Mutating a minibinder against chorismate mutase

The starting design is a 69-residue, three-helix minibinder that lies against a mostly helical surface of its target, chorismate mutase from Trifolieae.

Target sequence: MAISRRIHYGKFVAEAKFRESPRDYEPLIRAKDRKALLKLLTSKNVEEIVVKRVEKKAMVFGQEVSLDHDVKGNYKVDPAIVSRLYKKWIIPMTKNVELEYLLRRLD

Starting binder: MSLSEAFEFAWESFGNRKVFSHFFSLFLYELLSSEGIKLSDEEFEEFADFFVDLFLDELEDEFDDEDDQ

The two are predicted to dock like this:
Amino acid sequence: MAISRRIHYGKFVAEAKFRESPRDYEPLIRAKDRKALLKLLTSKNVEEIVVKRVEKKAMVFGQEVSLDHDVKGNYKVDPAIVSRLYKKWIIPMTKNVELEYLLRRLD
Amino acid sequence: MSLSEAFEFAWESFGNRKVFSHFFSLFLYELLSSEGIKLSDEEFEEFADFFVDLFLDELEDEFDDEDDQ
């Protein structure tokens, strides 16, 4: 399966979620019920897995094999900071753009 | 430009990796500033490249996870 072409579908993540469960989404979209839609868009288990995976990837990014003892320290960002930024900002903002897509989906 | 606007602008730029990376990097710059995190220009460029790939990879995984279930 071709991996790189999936980048073209990133902005349609909300459409994919709708198509998996249209009967759950349609009444909420018609009612413009933002809280209920955000609740359907929220999977705490998946979000926790994502935050942990993000932290692992940030550890790999921060793991640079160097001959330490250069004068300056490494300016790479702490993996825990990366995962915190992802949890605090990226996940909520992604859900918000998905919500806005769904609110217009049936118009 | 607010953080939300910068993020939405990057989001609408999917399909063009260079345009997406540009606007997502602007978003990241503002985000780091709001969190009080300071990086040199070179450090920021490396971080932004990493974070762009990280975000796109995680979107692909979420997309695949939903389809596999």
């Amino acid at each position: 399966m071709a991996i790189s072409r999936r980048i073209h579908y990133g902005k349609f993540v909300a459409e994919a979620k709708f198509r998996e469960s249209p009967r759950d989404y349609e009444p909420l979209i018609r009612a413009k019920d933002r809280k209920a839609l955000l609740k359907l868009l929220t999977s705490k288990n998946v979000e926790e897995i994502v935050v942990k995976r993000v932290e692992k990837k940030a550890m790999v990014f921060g793991q640079e094999v160097s001959l330490d003892h250069d004068v300056k320290g490494n300016y790479k960002v702490d993996p825990a900071i990366v995962s915190r930024l992802y949890k605090k900002w990226i996940i909520p903002m992604t859900k918000n753009v998905e919500l806005e897509y769904l609110l217009r989906r049936l118009d | 430009m607010s953080l939300s606007e910068a993020f939405e602008f990057a989001w609408e730029s999917f399909g063009n990796r260079k345009v997406f990376s540009h606007f997502f990097s602007l978003f990241l710059y503002e985000l780091l500033s709001s969190e009080g995190i300071k990086l040199s220009d070179e450090e920021f460029e490396e971080f932004a490249d990493f974070f762009v790939d990280l975000f796109l990879d995680e979107l692909e995984d979420e997309f695949d996870d939903e389809d596999d279930q």

The binder's first helix sets F7 and W11 against target T94 and V97, and its second covers target W89, I90 and M93. The third runs across target V77, F61, V54 and Y86 and ends in an acidic tail. Every structure and outcome here is computed by a prediction model, with nothing measured in an assay. Each round mutates the incumbent, the best binder so far.

Round 1 makes W11->Q and F50->V. The tryptophan rests on target K11, T94 and V97, the phenylalanine on target K57, A58 and F61. Predicted affinity decreases sharply. Glutamine only grazes the surface, valine lies against target F61 and V77, and the binder shifts. Shrinking two aromatics probably removes too much packing, though their shares cannot be separated.

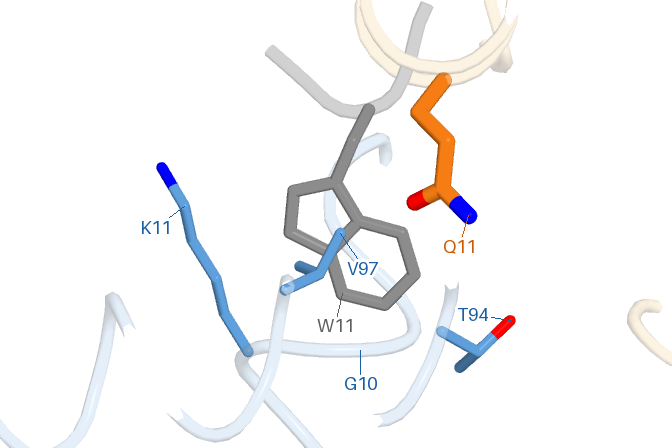
W11->Q near target G10, K11, T94 and V97, with the old side chain gray, the new orange and the target's residues blue. These views use one predicted model apiece and draw its polar contacts as dashes; only those that persist from model to model count as bonds in the text.

Round 2 pairs L3->A with F55->W, replacing residues that touch target W89 and target Y86 and I90, respectively. The design ranks lower. Tryptophan keeps both neighbors and hydrogen bonds to target T94, but alanine misses W89, and binder E35 loses its bonds to target K88 and W89. Those losses may outweigh the gain.

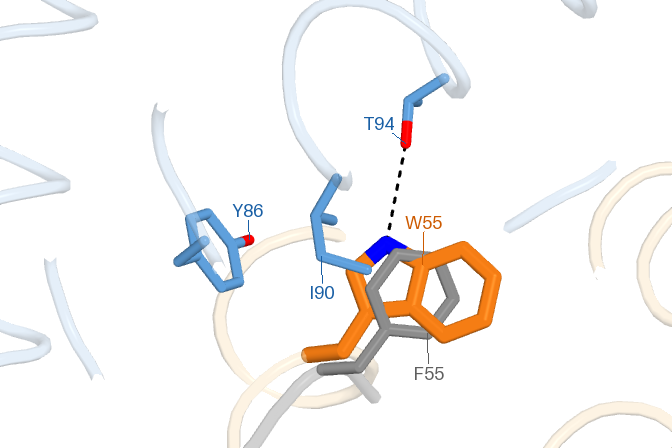
F55->W beside target Y86, I90 and T94.

Round 3 brings S4->K and D67->F. The serine brushes target M93, and the aspartate sits near target E20. Predicted affinity increases, making this the incumbent. Lysine only skims target M93 and N96, and phenylalanine finds no steady partner, so relief of repulsion between two acids is a likelier explanation than new packing.

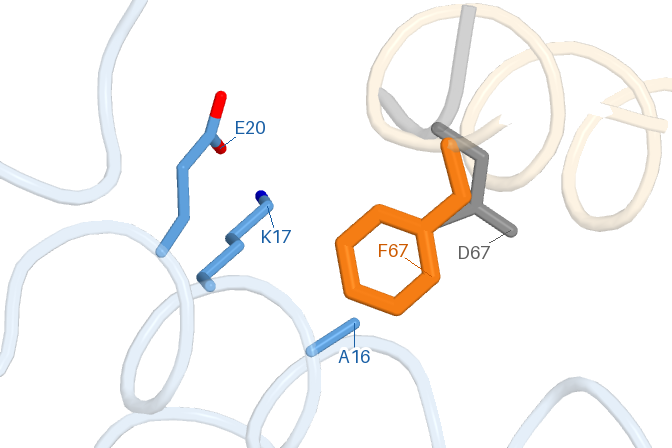
D67->F with target A16, K17 and E20.

In round 4, D53->S and D57->N replace two aspartates that form salt bridges with target R6. The ranking hardly moves, and the incumbent stays. Serine has no stable contact and asparagine grazes target K57. New bridges from binder D61 and D65 to target K57 and R53 may compensate.

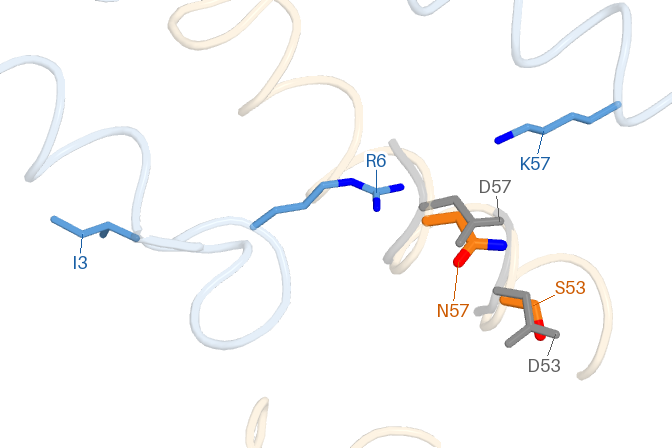
D57->N and D53->S with target I3, R6 and K57.

Round 5 tries F7->Y and F63->D. The first ring lies on target M93, T94 and V97, the second on target Y9, F12, V13 and A16. This pair ranks far lower. Tyrosine retains its packing and adds a hydrogen bond to target T94, whereas aspartate keeps only V13. A charge on that nonpolar patch is the likelier culprit, although burying a hydroxyl could also cost something.

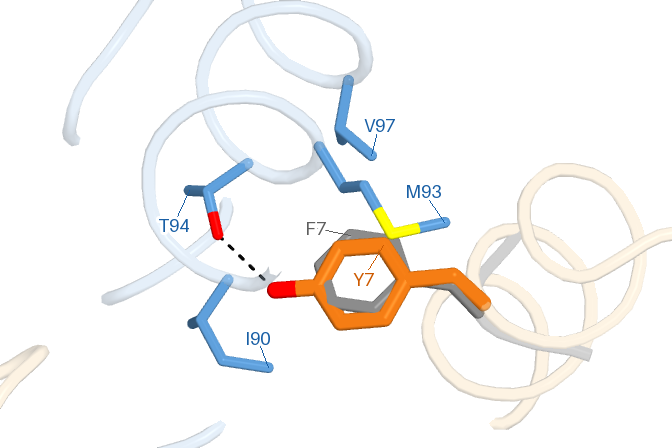
F7->Y among target I90, M93, T94 and V97.

Round 6 combines R17->F, at a contact with target I7, and E60->L, at a contact with target R6 and Y9. Predicted affinity is essentially unchanged, and neither is kept. Phenylalanine moves to target I3 while leucine keeps the same neighbors, suggesting that extra hydrophobicity buys little here.

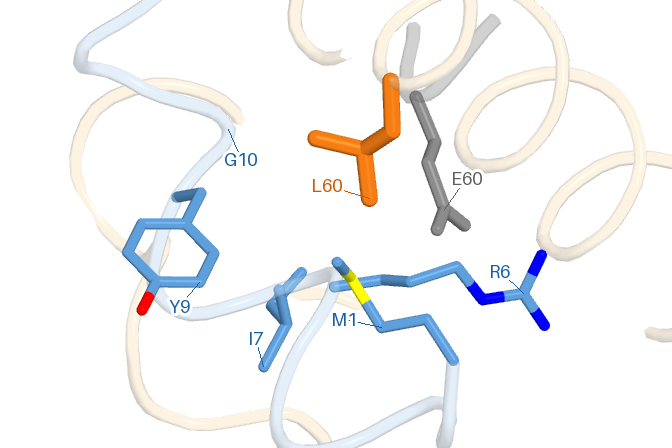
E60->L near target R6, I7, Y9 and G10.

Round 7 makes F50->L and L54->Q. The phenylalanine covers target K57, A58 and F61, and the leucine meets target V54, K57 and Y86. A large decrease in predicted affinity follows. The new leucine keeps the ring's partners, while glutamine hydrogen bonds to target K57 but loses Y86. One polar bond probably cannot replace the nonpolar surface given up.

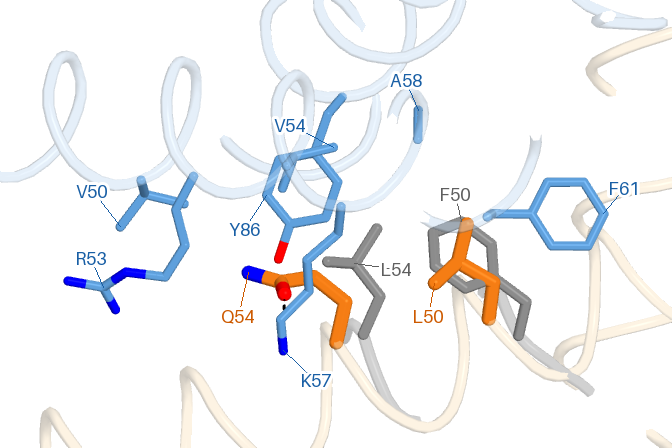
L54->Q and F50->L with target V54, K57, A58, F61 and Y86.

Round 8 introduces F7->L and L56->I. The ring sits on target M93, T94 and V97, the original leucine on target R6 and I7. The result ranks much lower. Binder L7 slides toward target W89 and I90, isoleucine loses contact, and the whole binder repositions. Shape seems to matter, since both replacements remain hydrophobic.

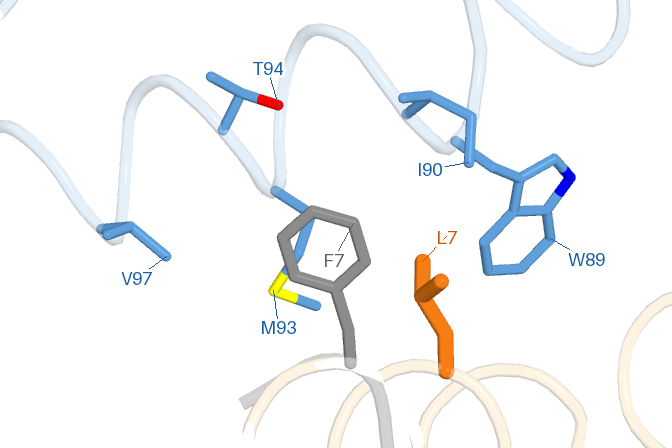
F7->L with target W89, I90, M93, T94 and V97.

Round 9 makes F14->R and E66->Y. The phenylalanine touches target I7, G10 and K11, and the glutamate lies near target E20. The design ranks higher and becomes the incumbent. Arginine merely brushes target F12, but tyrosine settles against target V13, K17, S43 and V46. Trading a repelled charge for a packed ring plausibly explains the gain, though neither mutation is tested alone.

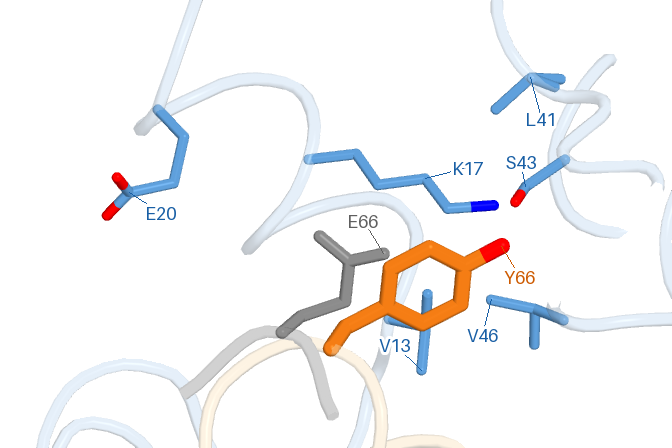
E66->Y among target V13, K17, E20, S43 and V46.

Round 10 tries L54->F and E58->D. Both old residues touch target V54 and Y86, and the glutamate forms salt bridges with target R53 and K57. Predicted affinity decreases steeply. Phenylalanine keeps leucine's neighbors, but aspartate, one carbon shorter than glutamate, retains only the bridge to target R53. Lost reach, crowding by the ring, or both could be responsible.

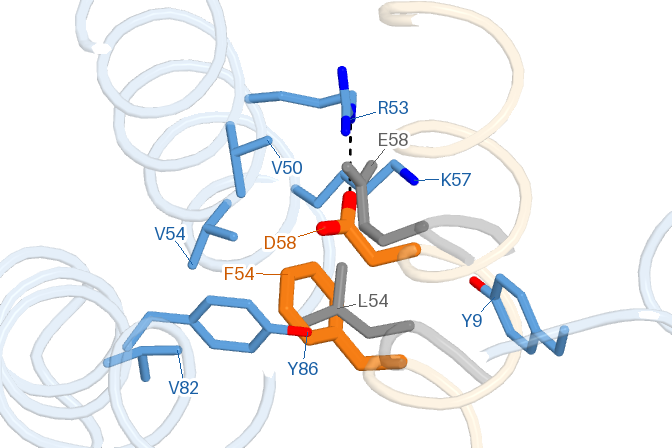
E58->D and L54->F with target R53, V54, K57 and Y86.

In round 11, F24->I and E62->H replace residues in light contact with target I90 and with target V50 and R53, respectively. This version ranks lower. Isoleucine has no steady partner, while histidine meets target V13 and hydrogen bonds to E98. Contacts elsewhere are both gained and lost, leaving no clear explanation.

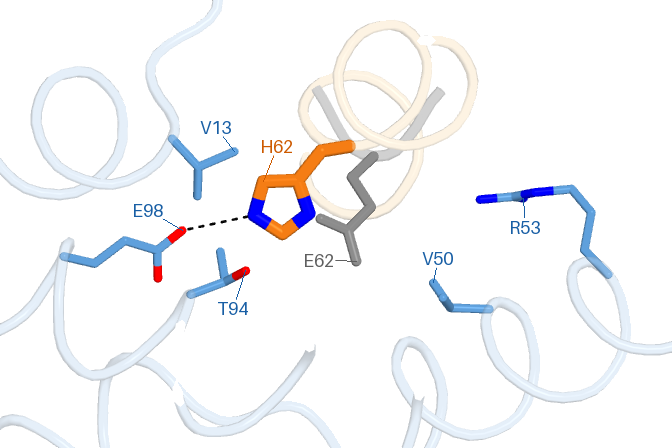
E62->H near target V13, V50, R53 and E98.

Round 12 pairs L31->I with Y66->W. The leucine lies on target L85 and W89, the tyrosine on target V13, K17, S43 and V46. Predicted affinity holds level, so the incumbent stands. Isoleucine keeps both partners, and tryptophan covers target K17, L41, T42 and S43. Apparently either ring can find useful surface here.

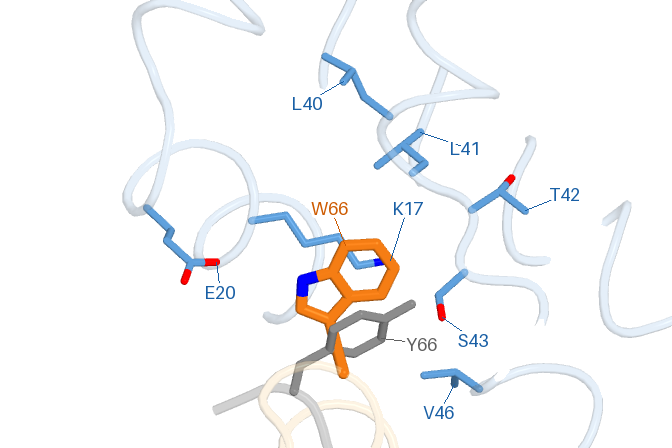
Y66->W beside target K17, L41, T42, S43 and V46.

Round 13 brings S34->N, where serine grazes target W89, and F47->I, where phenylalanine rests on target V77. It ranks about even with the incumbent and is not kept. Asparagine sits against target W89 and isoleucine still reaches V77, suggesting that binder position 47 does not need a ring.

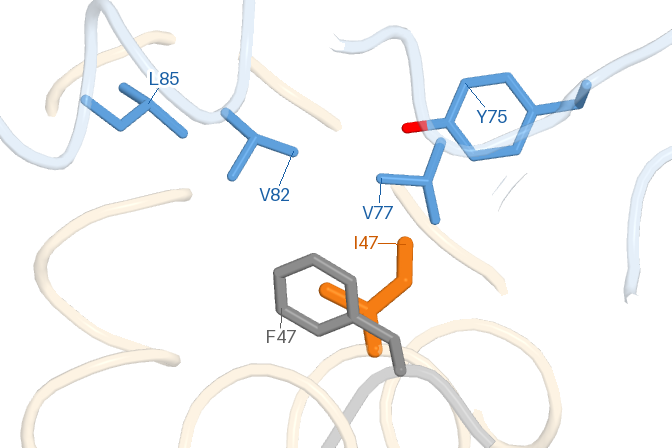
F47->I with target Y75, V77, V82 and L85.

Round 14 makes F47->E and Y66->M, changing the ring on target V77 and the ring spanning target V13, K17, S43 and V46. Predicted affinity decreases greatly. Glutamate touches target K76 and V77, methionine trades target S43 and V46 for A16, and the binder shifts. Given the earlier tolerance of isoleucine and tryptophan, the cost may be charge at one site or lost aromatic bulk at the other.

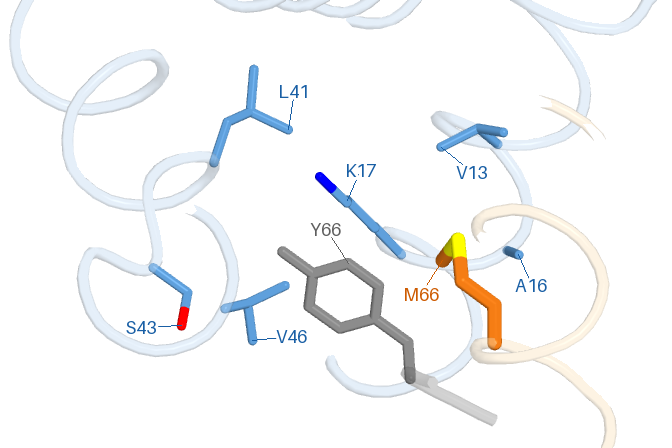
Y66->M among target V13, A16, K17, S43 and V46.

Round 15 tries E8->A and D61->R. The glutamate hydrogen bonds to target N96, and the aspartate pairs with target R53 and K57. The ranking stays about the same, leaving the incumbent in place. Alanine skims target V97, and arginine lies against target R53 despite their like charges. Perhaps exposure to water makes these polar contacts worth little.

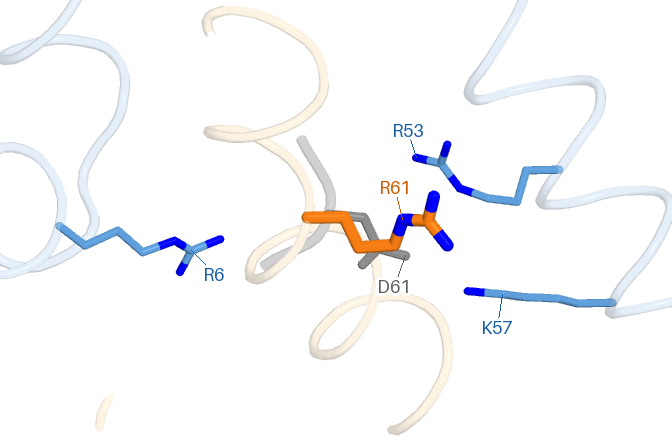
D61->R near target R6, R53 and K57.

Round 16 combines I37->V and D65->E. The loop isoleucine lightly touches target I81, R84 and L85, and the aspartate bridges to target R53. The design ranks far lower. Valine grazes target V77 and I81, and glutamate holds no steady contact. The lost bridge may contribute, but the contacts do not explain so large a drop.

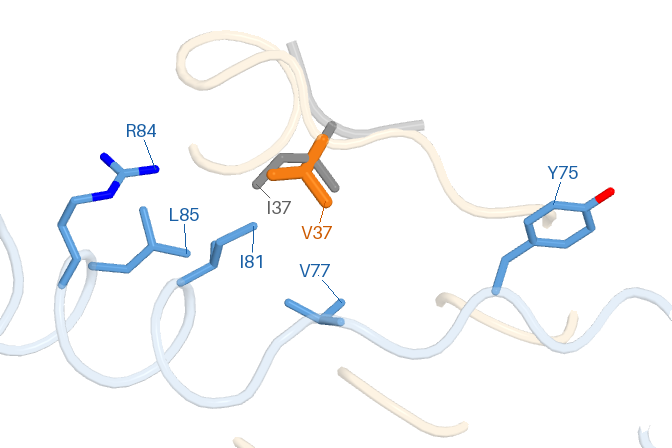
I37->V with target V77, I81, R84 and L85.

Round 17 makes F51->L and D61->H. The ring rests on target Y86 and I90, and the aspartate bridges to target R53 and K57. There is no real change in predicted affinity, and neither mutation is kept. Leucine finds target V82 and Y86, while histidine only brushes the aspartate's partners. Alternative nonpolar packing seems sufficient, and these bridges again look dispensable.

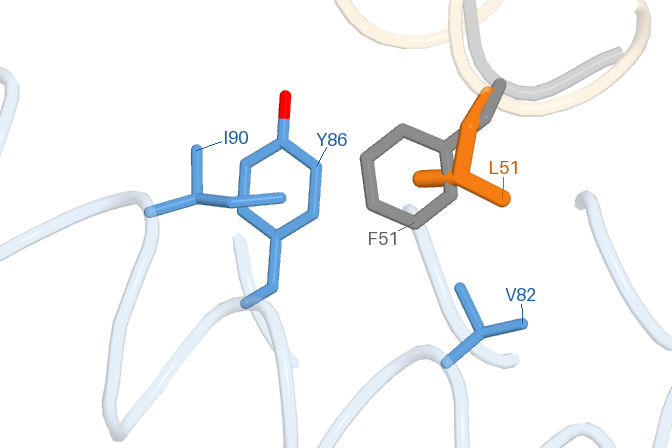
F51->L beside target V82, Y86 and I90.

The best design overall comes from round 9 and carries S4->K, F14->R, E66->Y and D67->F. It ranks far higher than the start, with a confidently predicted interface.

Final binder: MSLKEAFEFAWESRGNRKVFSHFFSLFLYELLSSEGIKLSDEEFEEFADFFVDLFLDELEDEFDDYFDQ

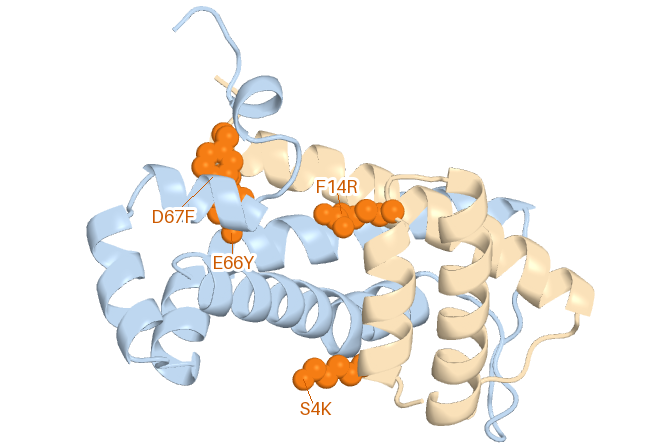
The final complex, with the target pale blue, the binder pale orange and side chains that differ from the start as orange spheres.

The predictions favor a hydrophobic core with well-placed acids alongside, although paired mutations make each positional preference an inference. Keep binder F7 and W11 on target T94 and V97, binder F50 on target F61, binder L54 on target V54 and Y86, and binder F63 on target F12 and V13. Binder E58 appears to need glutamate's reach to target R53 and K57. Binder I37 and D65 are safest left alone, while D61 is flexible, and positions 31, 47 and 51 accept other nonpolar side chains.

Near target E20, the predictions favor aromatics over acids at binder positions 66 and 67, with tyrosine or tryptophan at 66. In the final model, binder F67 also packs against target R5, A16 and E20. The changes to avoid are shrinking the rings at binder 7, 11 and 50, putting charge on nonpolar patches, and giving up packing for a hydrogen bond.